# Side-chain replacements in an antibody against a GST N-terminal domain protein

The target was a GST N-terminal domain-containing protein from a Chloroflexota bacterium. Its site consisted of a helix rich in charged residues, together with neighboring strands and loops. The binder was an antibody Fv.

Target sequence: MDNADEAVLYGSDESLESTAMVALLNELGVQFEYRRVDRDPAAMREWEQLDGERVPLLRMGKYAIVHGLDRVKVQQLFGWVGC

Starting design: VH: EVQLVESGGGLVQPGGSLRLSCAASGFTLSSHIMNWVRQAPGKGLEWVGEILKFKKRPTTHYAESVKGRFTISRDDSKNSLYLQMNSLKTEDTAVYYCARVNVIITDLLNLSENFDPWGQGTTVTVSS VL: DIVMTQTPLSLSVTPGQPASISCKSSQSLLYSTNRYLLNWVLQKPGQSPQRLIYEASNRFSGVPDRFSGSGSGTDFTLKISRVEAEDVGVYYCMQTSVHYTFGQGTKLEIK

The helix ran from Pro41 to Leu50, with Arg35 and Arg59 on strands nearby. Antibody residues are labelled heavy or light, and unlabelled residues belong to the target. Numbering is sequential along each chain. All structures and binding effects were computed, and only experiments could confirm them. Each variant was compared with the working design, the best up to that point.

## 1. Heavy leucine 111 to proline

Heavy Leu111, in CDR-H3, rested against Glu46 and Leu50. With proline, the modelled interface deteriorated, and leucine stayed. The variant could not be placed reliably on the target. Proline may have removed nonpolar contact while restricting the loop's backbone.

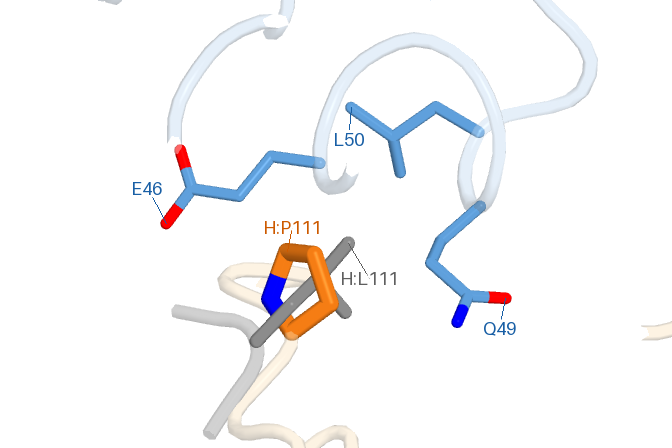
Heavy leucine 111 (gray) to proline (orange), with target residues Glu46, Gln49 and Leu50 in blue. Dashes in these pictures mark polar contacts in a single prediction; only those that persist from model to model count as bonds in the text.

## 2. Light tyrosine 100 to lysine

In CDR-L3, light Tyr100 lay against Arg45 and hydrogen-bonded to it. The lysine variant scored below the working design and was dropped. No dependable binding geometry emerged, but exchanging an aromatic ring for a positive charge beside arginine was probably unfavorable.

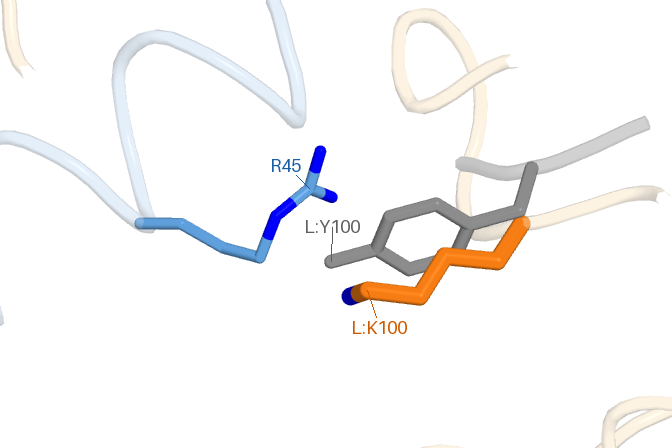
Light tyrosine 100 to lysine, beside target Arg45.

## 3. Light valine 98 to glycine

Light Val98, also in CDR-L3, only grazed Pro41. Glycine improved the modelled interface and entered the working design. The backbone at this position now hydrogen-bonded to Arg45. Glycine permits conformations that valine resists, which may have let the loop turn toward the arginine.

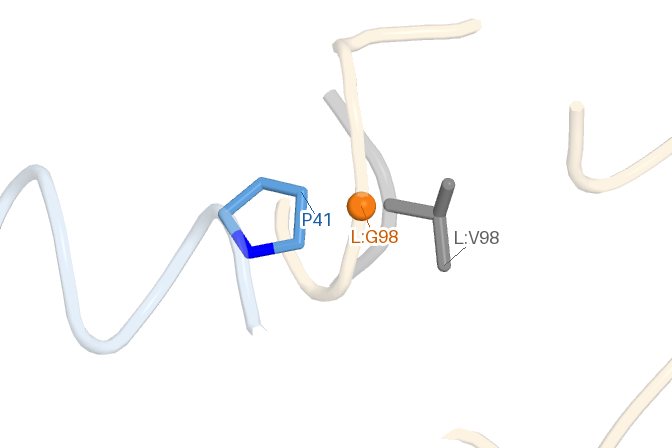
Light valine 98 to glycine, near target Pro41.

## 4. Heavy glutamate 113 to aspartate

Heavy Glu113 of CDR-H3 lay alongside Arg45 and formed a salt bridge with it. Aspartate scored about level with the working design, so glutamate remained. The shorter acid kept the salt bridge but lost the packing, and heavy Lys53 lost contact with Gln49. Charge apparently mattered more here than length.

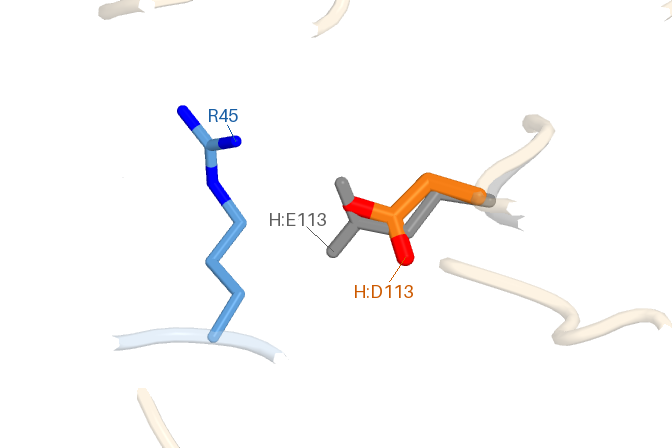
Heavy glutamate 113 to aspartate, with target Arg45.

## 5. Light serine 97 to leucine

Light Ser97 joined CDR-L3 to Ala42 through a hydrogen bond between their backbones. By the model, the leucine variant was more likely to bind, and it became the working design. The same bond persisted and no new contact appeared, so the contacts did not explain the gain.

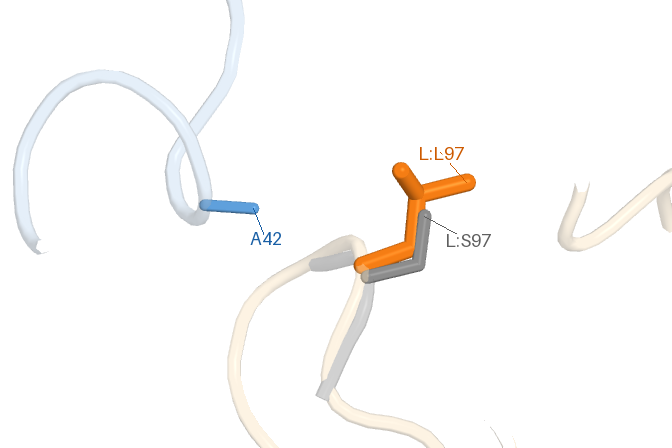
Light serine 97 to leucine, next to target Ala42.

## 6. Light tyrosine 100 to tryptophan

Light Tyr100 still offered Arg45 both a ring and a hydrogen bond. Tryptophan scored below the working design and was not kept. Its ring met Arg45 without the hydrogen bond, while light His99 left Pro41 and heavy Leu108 reached Lys62. Taken with the lysine result, this suggested that tyrosine's ring and hydroxyl suited the arginine as a combination.

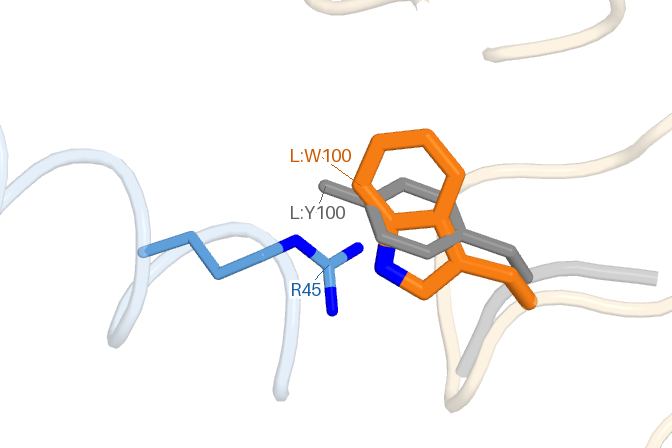
Light tyrosine 100 to tryptophan, with target Arg45.

## 7. Heavy isoleucine 105 to phenylalanine

Heavy Ile105, in CDR-H3, had no persistent contact with the target. The modelled interface improved with phenylalanine, which was carried forward. The ring lay against Arg59 and Lys62, and heavy Leu109 gained contact with Asp5. Arginine and lysine present long hydrocarbon stems and positive ends, both good partners for an aromatic ring, which plausibly accounted for the gain.

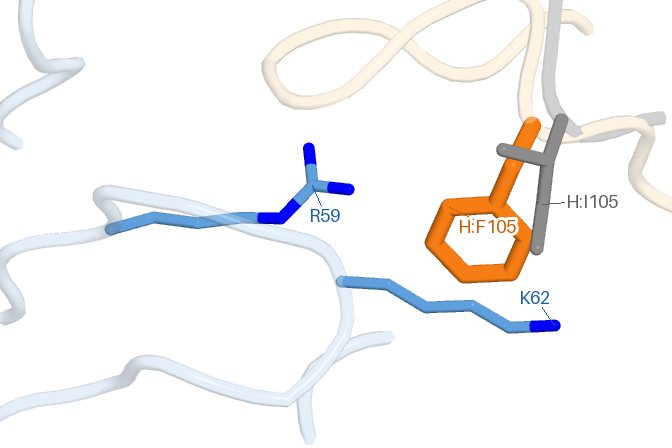
Heavy isoleucine 105 to phenylalanine, with target Arg59 and Lys62.

## 8. Heavy asparagine 110 to phenylalanine

In the working design, heavy Asn110 of CDR-H3 hydrogen-bonded to the target's Arg35. Phenylalanine made binding less likely, by the model, and was set aside. Packing against that arginine replaced the hydrogen bond. Heavy Leu111 gained contact with Gln49, but heavy Lys53 lost its bond to the Gln49 backbone, and heavy Phe105 left Arg59 and Lys62. The bulky ring probably displaced its neighbors.

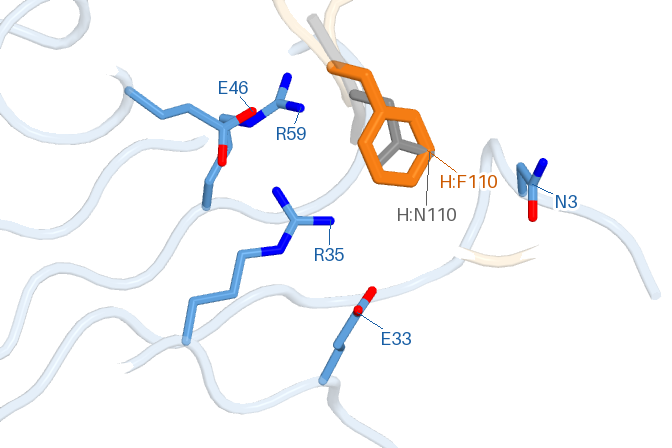
Heavy asparagine 110 to phenylalanine, among target Asn3, Glu33, Arg35, Glu46 and Arg59.

## 9. Heavy leucine 109 to methionine

Heavy Leu109, in CDR-H3, covered Asp5, Glu6, Ala7, Val8 and Met60, and its backbone hydrogen-bonded to Arg59. The methionine variant scored below the working design, which stood unchanged. Methionine kept the backbone bond but packed only against Glu6 and Val8. Heavy Phe105 lost Arg59, although heavy Leu108 gained packing and a backbone bond with Gly61. Branched leucine seemed to fill this patch better than a slender, flexible chain.

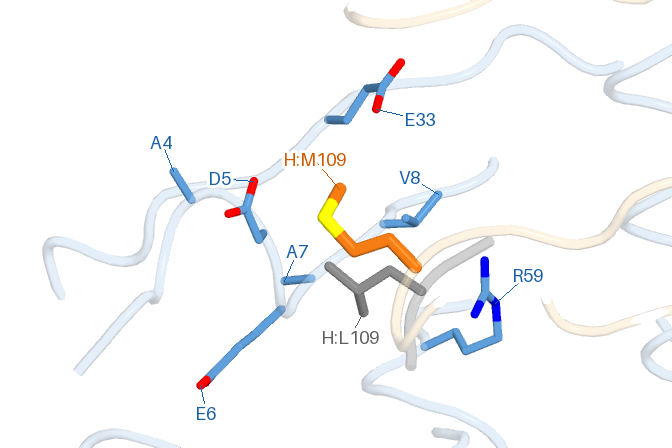
Heavy leucine 109 to methionine, with target Ala4 through Val8, Glu33 and Arg59.

## 10. Light tyrosine 31 to isoleucine

Light Tyr31 of CDR-L1 nestled against the target's Arg35, Ala42 and Glu46, hydrogen-bonding to Glu46 and the Ala43 backbone. With isoleucine the modelled interface deteriorated sharply, and tyrosine was retained. The new side chain merely brushed Glu33, and heavy Phe105 lost Arg59. Isoleucine lacks both the reach and the hydroxyl of tyrosine, the likely reason for so large a loss.

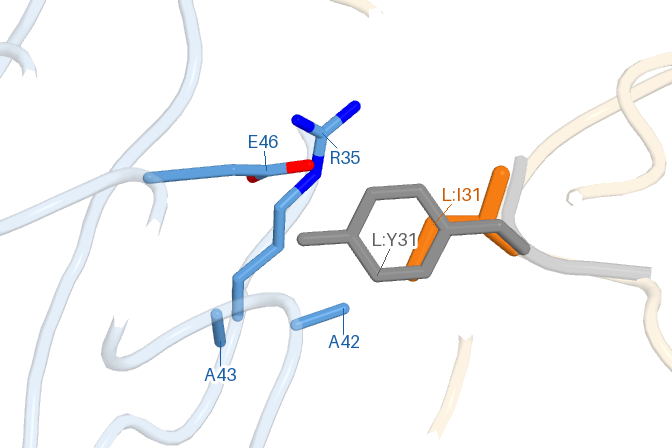
Light tyrosine 31 to isoleucine, with target Arg35, Ala42, Ala43 and Glu46.

## 11. Heavy threonine 59 to serine

Heavy Thr59, in CDR-H2, made no lasting contact with the target. Serine left the modelled interface essentially unchanged and was not adopted. It found no steady partner either, so the missing methyl group presumably mattered little.

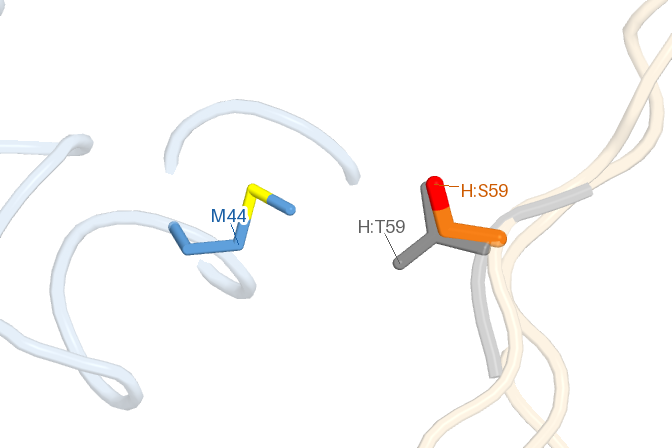
Heavy threonine 59 to serine, shown with target Met44.

## 12. Heavy leucine 109 to glutamate

Heavy Leu109 still spanned Asp5 through Val8 and touched Met60. Glutamate scored below it, and leucine stayed. The backbone bond to Arg59 survived, but the packing vanished, the new carboxylate sat near Asp5, and heavy Phe105 lost Arg59. As with methionine, poorer coverage was a likely cause, here joined by charge repulsion.

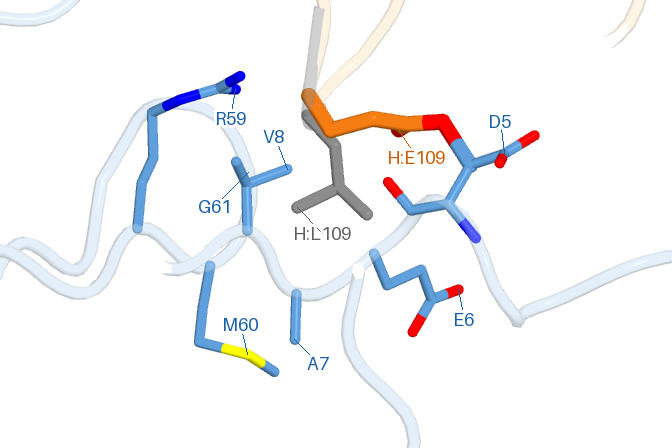
Heavy leucine 109 to glutamate, with target Asp5 through Val8 and Arg59 through Gly61.

## 13. Heavy leucine 52 to isoleucine

From CDR-H2, heavy Leu52 leaned on Met44 and Glu48. The isoleucine variant was far less likely to bind, by the model, and was discarded. It touched the same residues, although heavy Ile33 lost Gln49 and heavy Leu109 lost Asp5. Branching nearer the backbone may have shifted the fit, but the contacts did not account for the size of the drop.

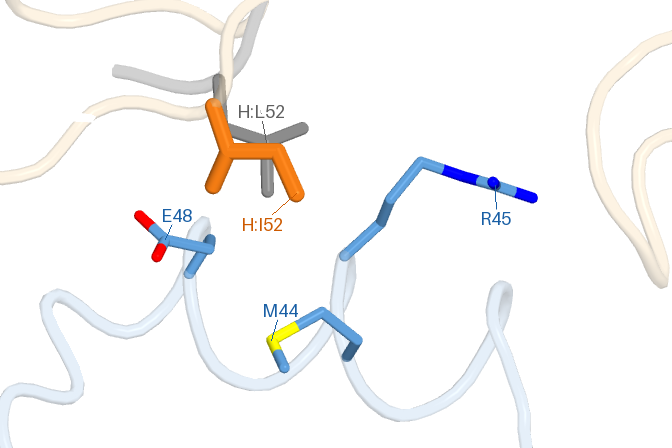
Heavy leucine 52 to isoleucine, with target Met44, Arg45 and Glu48.

## 14. Heavy valine 103 to threonine

Heavy Val103, early in CDR-H3, sat against Gln49. The modelled interface deteriorated with threonine, so valine remained. The Gln49 contact held, but heavy Phe105 lost Arg59, and heavy Leu109 lost Asp5 and Ala7. A hydroxyl in place of a methyl group may have unsettled the rest of the loop.

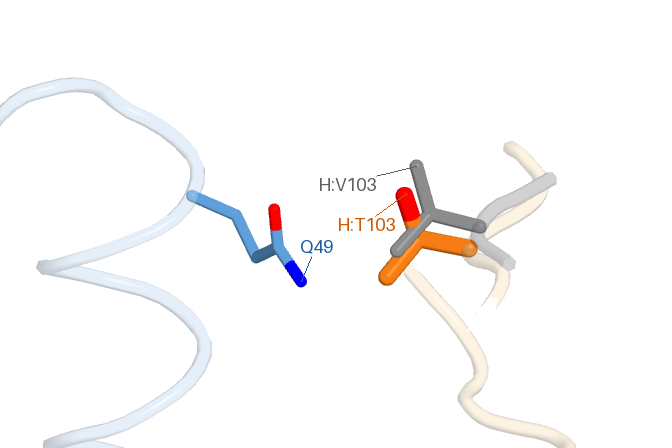
Heavy valine 103 to threonine, beside target Gln49.

## 15. Heavy isoleucine 33 to tryptophan

Heavy Ile33 of CDR-H1 touched Arg45 and Gln49. Tryptophan scored far below the working design and was rejected. It kept those partners and added Glu48, yet heavy Phe105 lost Arg59 and light His99 lost Pro41. The large ring probably pushed against the helix at the expense of contacts elsewhere.

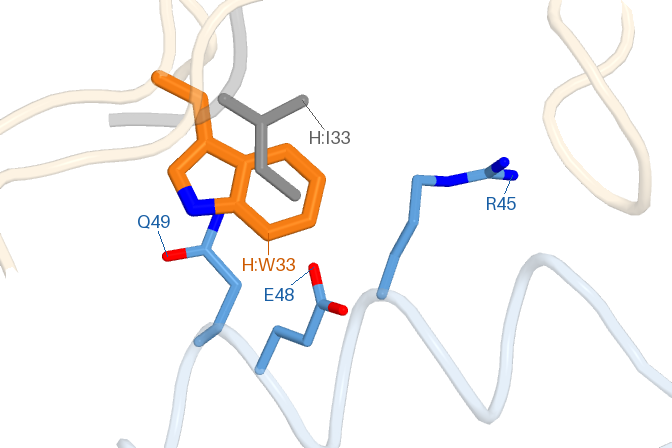
Heavy isoleucine 33 to tryptophan, with target Arg45, Glu48 and Gln49.

## The resulting design and the target's preferences

The best design was variant 7, which combined light valine 98 to glycine, light serine 97 to leucine and heavy isoleucine 105 to phenylalanine. It scored far above the start, and its interface was predicted with moderate confidence.

Final design: VH: EVQLVESGGGLVQPGGSLRLSCAASGFTLSSHIMNWVRQAPGKGLEWVGEILKFKKRPTTHYAESVKGRFTISRDDSKNSLYLQMNSLKTEDTAVYYCARVNVIFTDLLNLSENFDPWGQGTTVTVSS VL: DIVMTQTPLSLSVTPGQPASISCKSSQSLLYSTNRYLLNWVLQKPGQSPQRLIYEASNRFSGVPDRFSGSGSGTDFTLKISRVEAEDVGVYYCMQTLGHYTFGQGTKLEIK

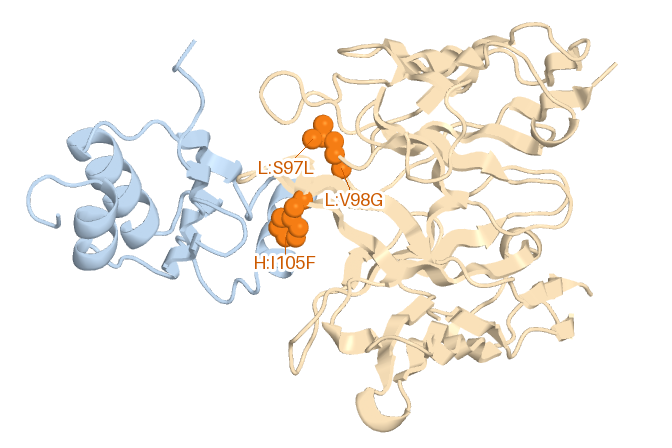
The final complex, with the target pale blue, the antibody pale orange and side chains that differ from the start as orange spheres.

The predictions favored a binder that surrounded Arg45 with complementary groups: acids at heavy 50 and 113, tyrosine at light 100, and backbone hydrogen bonds from light Thr96 and light Gly98. Either acid served at heavy 113, and leucine was preferred to serine at light 97 for reasons that stayed unclear. Elsewhere on the helix, they favored a hydrogen-bonding tyrosine at light 31 and compact nonpolar side chains in heavy Ile33, heavy Leu52, heavy Val103 and heavy Leu111. Beside the helix, they favored an aromatic ring at heavy 105, leucine at heavy 109 and a small polar amide at heavy 110.

The replacements to avoid, by the model, were those that put like charges near Arg45 or Asp5, removed either of those tyrosines, introduced proline at heavy 111, or added large rings at heavy 33 or 110. Even modest changes of shape or polarity were disfavored at heavy 52, 103 and 109, where similar size alone did not preserve the predicted fit.